The site on this HPr family phosphocarrier protein from Intestinimonas poses a problem of mixed chemistry. Greasy methionine, phenylalanine and isoleucine side chains lie on its helices, bordered by serines, aspartates and loop backbone. A binder has to cover the first group without stranding the second, since a polar group stripped of water needs a new partner. All structures and binding outcomes here come from computation, not measurement.

The target sequence is: MTTFPIQLTSVSDIKAFVDAASRLDCDVDVICGRYLVDGKSIMGLFSIDLSEPIHVQVQGSQAQADIFMRAIQKFLIK

The starting minibinder, of 86 residues, is: DENLIEMIELMFKTIKQLIKEYKKYGAYEEVDIIRKMLKEIEKVKDDREKYKKLRKLAKIADKIEKEVKKREKKKKKGKKKKNNHN

Structure prediction before any mutation:
Amino acid sequence: MTTFPIQLTSVSDIKAFVDAASRLDCDVDVICGRYLVDGKSIMGLFSIDLSEPIHVQVQGSQAQADIFMRAIQKFLIK
Amino acid sequence: DENLIEMIELMFKTIKQLIKEYKKYGAYEEVDIIRKMLKEIEKVKDDREKYKKLRKLAKIADKIEKEVKKREKKKKKGKKKKNNHN
């Protein structure tokens, strides 16, 4: 299980994130405060305040997490 | 404000597309709920208020989508062959 902070600032960021998450065969959870939403659900992402700190949790192997992190590299916060 | 307007436009577009998919699953009551809410939100003049209402609708739509998918899975598990006997 791998958790990392991300930032999604634009419409295109949201679309790219959902597309990347949807290609992964494991669950991807997006956490904003006390809300947990399905990272494969664009409606879920629309429902949270993206200006707040958000984290992603990949519910799969390290290999799956590595694949996903590479796909969303531009959204990762150092 | 340009980013807000662009986000509002995407949210409307995406929710309307979701309605089309719900119709394919026969979720007509769910479609009516969302469509009614969209029409009310279209009337809102203040973009910040419109965005706020769209976020709430998106939360409702997300729950409805999960419920519809769960219902379709139950139908597949519980579906029986036509039981004909005279």
């Amino acid at each position: 299980m791998t958790t990392f902070p991300i930032q999604l600032t634009s419409v295109s960021d949201i679309k790219a994130f959902v597309d990347a998450a949807s290609r992964l065969d494991c669950d991807v959870d997006v956490i904003c405060g006390r809300y947990l939403v399905d990272g494969k659900s664009i409606m879920g992402l629309f429902s949270i305040d993206l200006s707040e700190p958000i984290h992603v949790q990949v519910q799969g192997s390290q290999a799956q997490a590595d694949i996903f992190m590479r796909a969303i590299q531009k959204f990762l916060i150092k | 404000d340009e980013n807000l307007i662009e986000m509002i436009e995407l949210m409307f577009k995406t929710i309307k597309q979701l309605i089309k998919e719900y119709k394919k699953y026969g979720a007509y009551e769910e479609v009516d709920i969302i469509r009614k809410m969209l029409k009310e939100i279209e009337k809102v003049k203040d973009d910040r208020e419109k965005y706020k209402k769209l976020r709430k609708l998106a939360k409702i739509a997300d729950k409805i989508e999960k419920e519809v998918k769960k219902r379709e899975k139950k139908k597949k598990k519980g579906k029986k062959k036509k039981n004909n006997h005279n």

Binder helix 1 lies against the target's V11, I14, K15, I42, M43 and F46. Helix 3 shares M43 and F46 and reaches S41, G44, S47 and D49. Each candidate is made from the best design so far and compared with it.

The first candidate, R55M, ranks about the same as the start. On helix 3, arginine rests against the target's D49, and methionine keeps that contact while adding I48. The positive charge appears dispensable, but the extra nonpolar contact brings no evident gain, and the mutation is not kept.

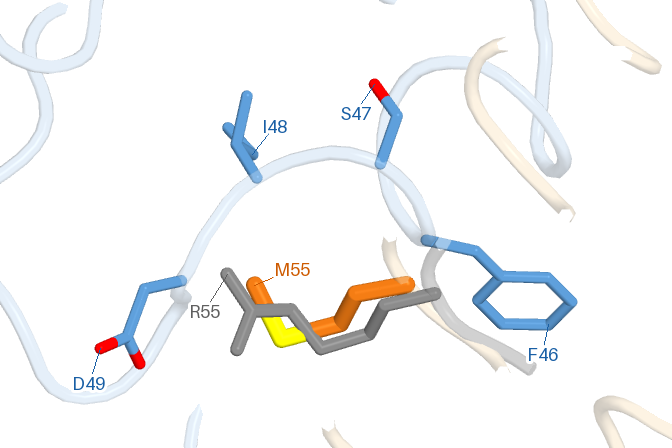
R55M near target F46, S47, I48 and D49, with the old side chain gray, the new one orange and target residues blue. Here and below, any dashes link polar atoms that lie close in one sampled model; the discussion ignores those that don't recur across predictions.

M11W is predicted to be strongly deleterious. The methionine on helix 1 lies against the target's F46, whereas the tryptophan variant cannot be placed reliably on the target. A rigid double ring may not fit where a flexible chain does.

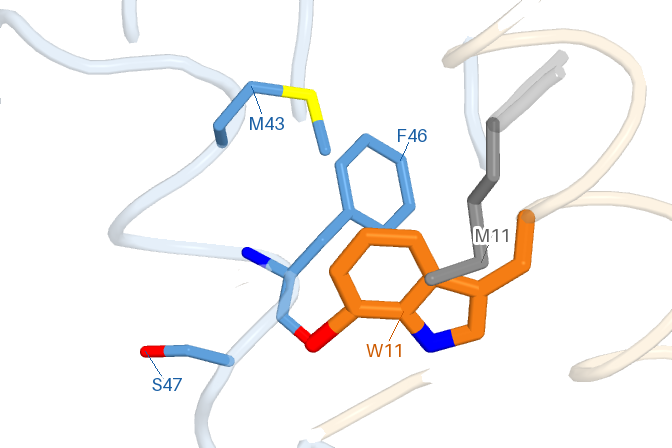
M11W with target M43, F46 and S47.

With T14I, the binder is less likely to bind, by the model. This helix 1 threonine touches the target's I42, M43 and F46, a greasy setting that would seem to suit isoleucine. Yet no dependable complex emerges, so matching polarity is apparently not enough.

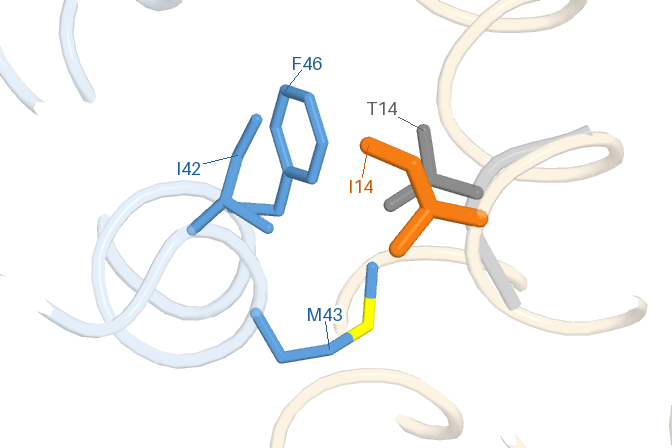
T14I beside target I42, M43 and F46.

A58N is computed to be highly unfavorable. Alanine on helix 3 sits against the target's M43, F46 and S47, and with asparagine the binding geometry becomes uncertain. The amide probably needs more room than this close approach leaves.

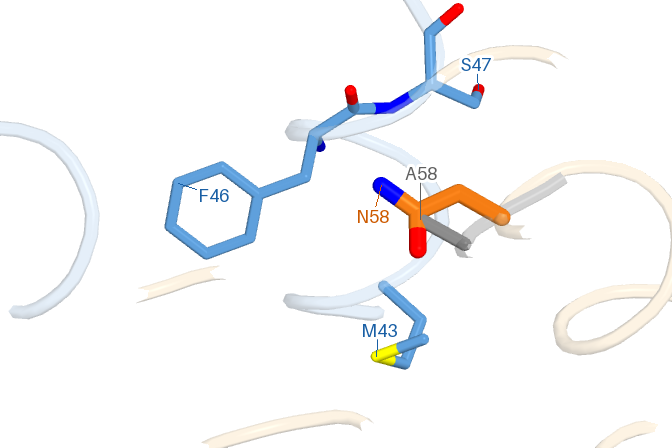
A58N and target residues M43, F46 and S47.

R55Y ranks far worse. Arginine's contact with the target's D49 gives way to a complex too uncertain to read. Since methionine is tolerated, the trouble is more plausibly the broad, stiff ring than the lost charge.

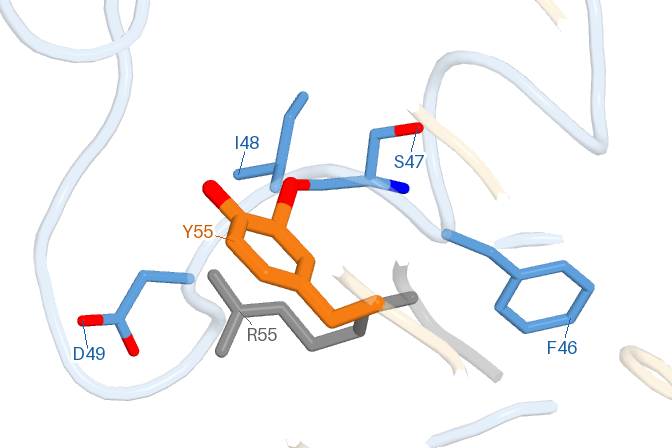
R55Y alongside target F46, S47, I48 and D49.

The candidate T14F is predicted to be deleterious. Phenylalanine might in principle stack on the target's F46, but it yields no trustworthy arrangement. Threonine's place among the target's I42, M43 and F46 seems to gain nothing from a larger hydrophobe.

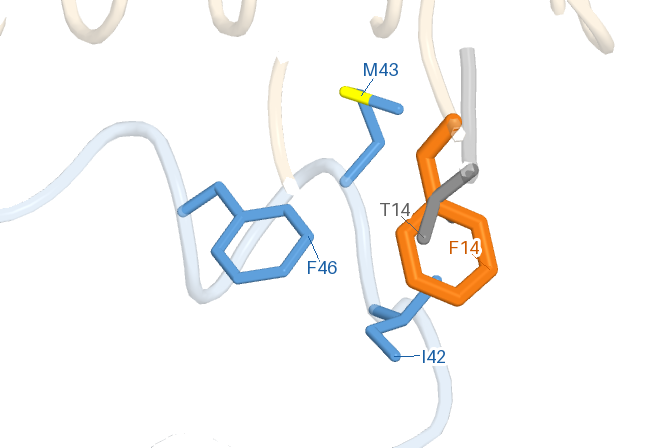
T14F shown with target I42, M43 and F46.

M11R makes the design much less likely to bind, by the model. Arginine is long and flexible like methionine, but would bring a charge to the contact with the target's F46. Burying that charge could be costly, though no well-defined complex is available to show it.

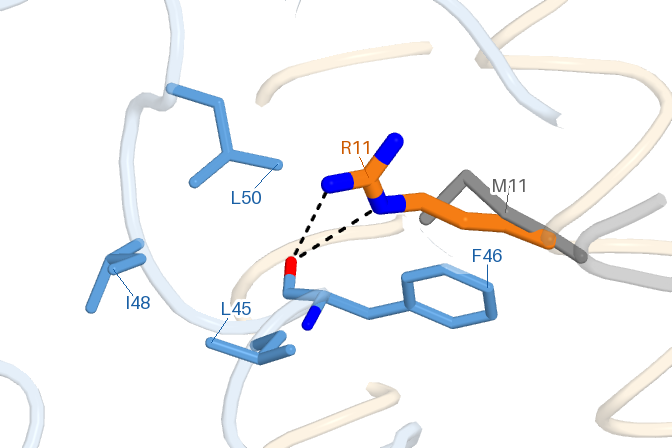
M11R near target L45, F46, I48 and L50.

E65A is predicted to be neutral. The helix 3 glutamate only grazes the target's S41, and alanine has no persistent contact at all. Little seems to depend on this edge position in the starting design, and glutamate stays.

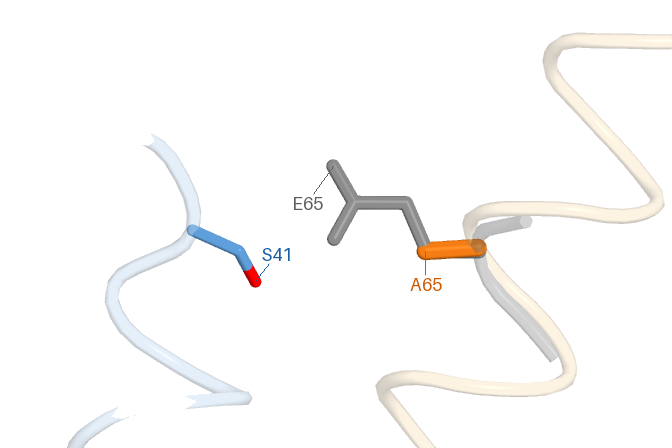
E65A opposite target S41.

For A58V, the computed effect is strongly unfavorable. Valine is nonpolar like the alanine that nestles against the target's M43, F46 and S47, yet the model finds no convincing fit. Taken with asparagine, this points to size as the constraint.

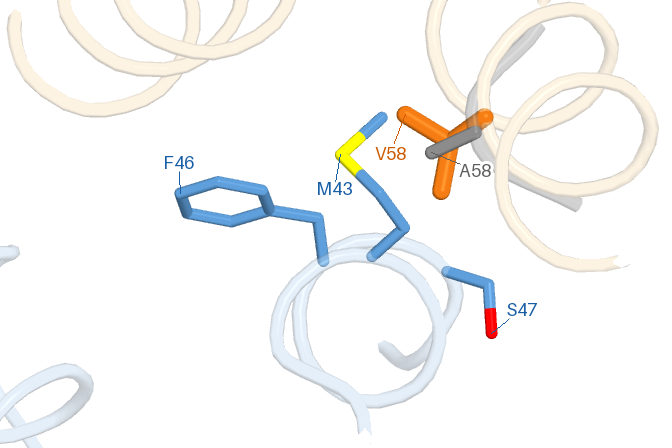
A58V against target M43, F46 and S47.

T14V ranks worse. Valine nearly copies threonine's shape, with a methyl in place of the hydroxyl, but the binder loses its defined seat on the target's I42, M43 and F46. All three replacements remove that hydroxyl, so it may matter, although the contacts do not reveal how.

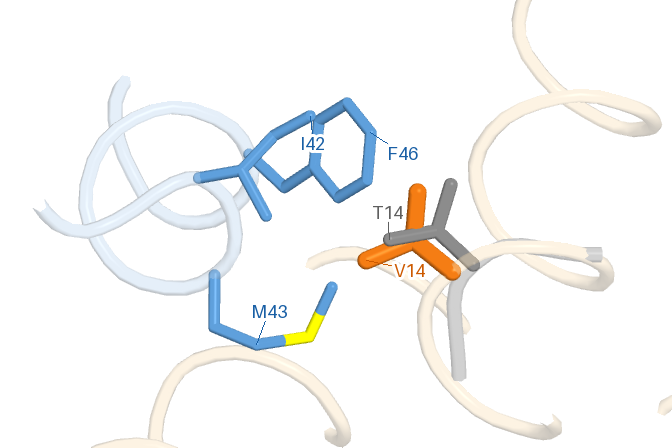
T14V laid onto the earlier design's pose, with target I42, M43 and F46.

D62N leaves the ranking essentially unchanged. On helix 3, aspartate hydrogen-bonds to the target's S41 and leans on M43 and G44, while asparagine merely brushes these and S47. Neither the charge nor that bond looks essential. The starting design remains the best so far.

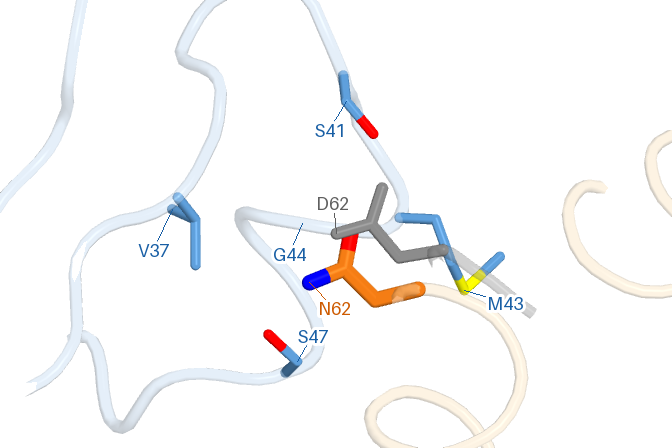
D62N among target V37, S41, M43, G44 and S47.

R55N is predicted to be strongly beneficial. Where arginine only rests on the target's D49, asparagine hydrogen-bonds to the backbone of F46 and I48 and touches S47. A short amide can both donate and accept hydrogen bonds, and it probably satisfies this backbone as arginine, methionine and tyrosine do not.

Elsewhere, the binder's R48 gains a salt bridge to the target's D49 and a hydrogen bond to S51, and the binder's M7 reaches target S10. This candidate becomes the best design so far.

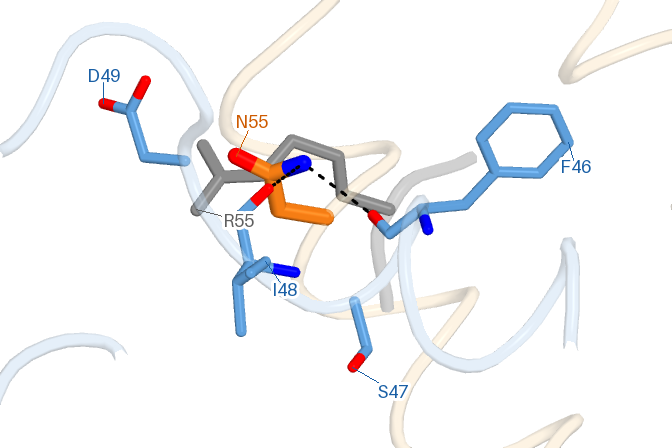
R55N with target F46, S47, I48 and D49.

Added to that design, L10Y ranks better. Leucine on helix 1 contacts the target's V11, K15 and F46, and tyrosine keeps all three while extending to I42. The ring likely covers more nonpolar surface, including the hydrocarbon stem of the target's lysine. The mutation is carried forward.

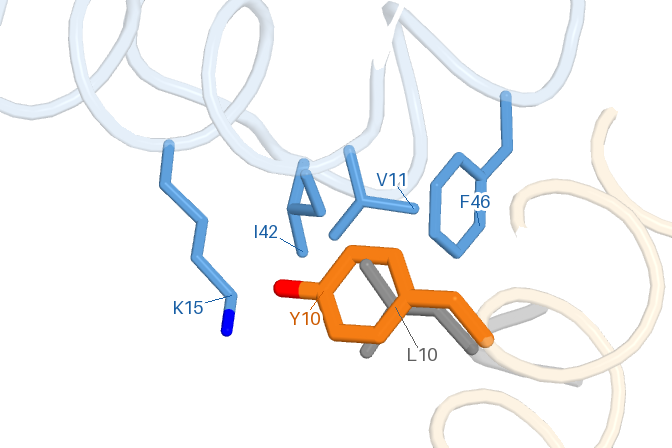
L10Y beside target V11, K15, I42 and F46.

M11Q is computed to be very unfavorable. Glutamine is close to methionine in length, but the contact with the target's F46 is replaced by an unresolved binding mode. A polar amide seems a poor substitute for a thioether beside this ring, even without a charge.

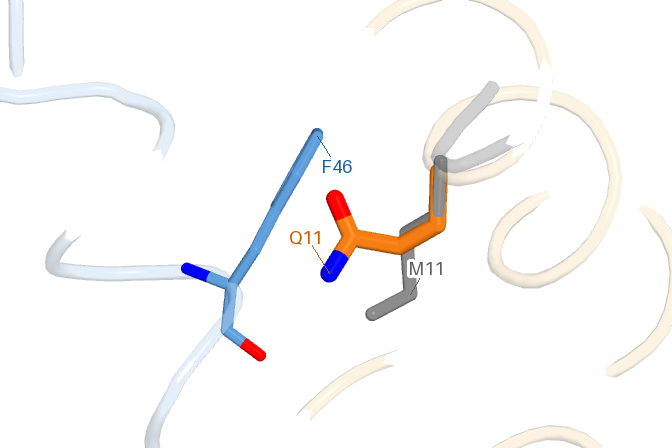
M11Q laid onto the earlier design's pose, next to target F46.

With D62Y, the design is more likely to bind, by the model. By this stage the aspartate touches only the target's M43. Tyrosine lies across V37, M43 and G44 and hydrogen-bonds to the backbone of D38, so it plausibly offers reach and surface that aspartate and asparagine lack.

The binder's I15 also gains contact with target F46, and its E65 hydrogen-bonds to target S41. The best design so far now carries R55N + L10Y + D62Y.

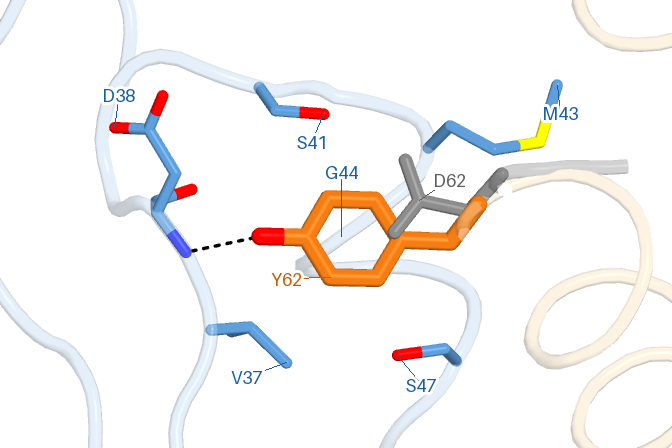
D62Y amid target V37, D38, S41, M43, G44 and S47.

The ranking for M11V is far worse. Valine still touches the target's F46, as methionine does, but its neighbors rearrange. The binder's T14 and I15 lose F46 and its Y51 loses D49, while its M7 moves onto F46 and its T14 onto M43. A short, branched side chain apparently cannot preserve the fit, and the four replacements together suggest a need for length, flexibility and low polarity at once.

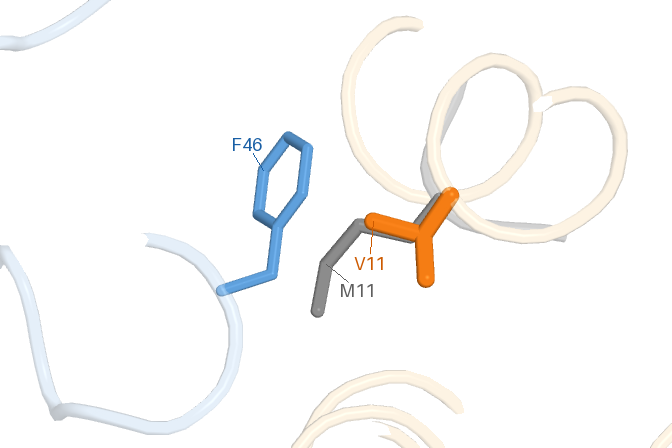
M11V facing target F46.

M7K is predicted to be severely deleterious. Methionine on helix 1 covers the target's S10, V11 and I14. Lysine keeps the last two and hydrogen-bonds to the backbone of T9, but brings a charge to a greasy patch. The binder's T14 picks up target M43, while its I15 loses F46 and its Y51 and K52 both lose D49. The new bond apparently cannot repay these disturbances, and methionine stays.

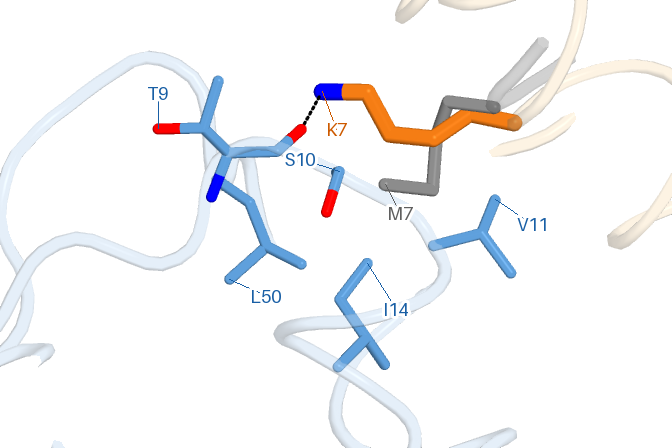
M7K near target T9, S10, V11, I14 and L50.

The best design overall is L10Y + R55N + D62Y, which ranks far better than the start and has a confidently predicted interface.

Its sequence is: DENLIEMIEYMFKTIKQLIKEYKKYGAYEEVDIIRKMLKEIEKVKDDREKYKKLNKLAKIAYKIEKEVKKREKKKKKGKKKKNNHN

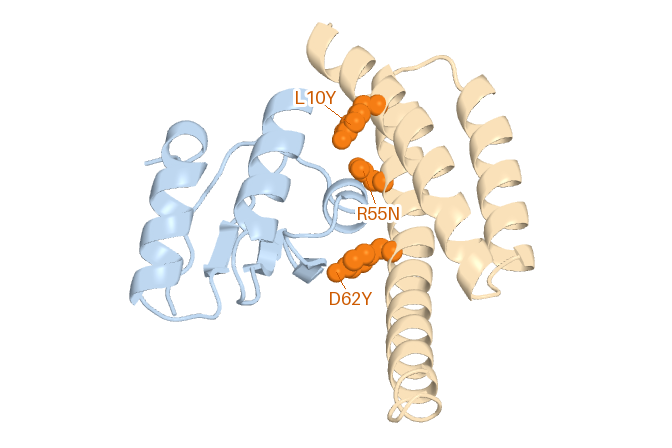
The final complex, with the target pale blue, the binder pale orange and the side chains that differ from the start as orange spheres.

The predictions favor a closely fitted cover for the target's I42, M43 and F46, supplied by the binder's M11, T14, I15, L18, A58 and A61. Among the residues tried, position 11 needs flexible, nonpolar methionine, position 14 prefers threonine to more hydrophobic choices, and position 58 needs the smallness of alanine. Methionine at 7 suits the target's V11 and I14. Extra bulk is favored toward the margins, where tyrosines at 10 and 62 find more surface.

Along the polar border, the model favors a short amide at binder position 55 that pairs with the backbone of target F46 and I48. The binder's R48 and K52 form salt bridges to target D49, though neither is tested by mutation. The changes to avoid, by these predictions, are charge at 7 or 11, a polar amide or a bulky or branched side chain at 11, enlargement at 58, and an aromatic ring at 14 or 55.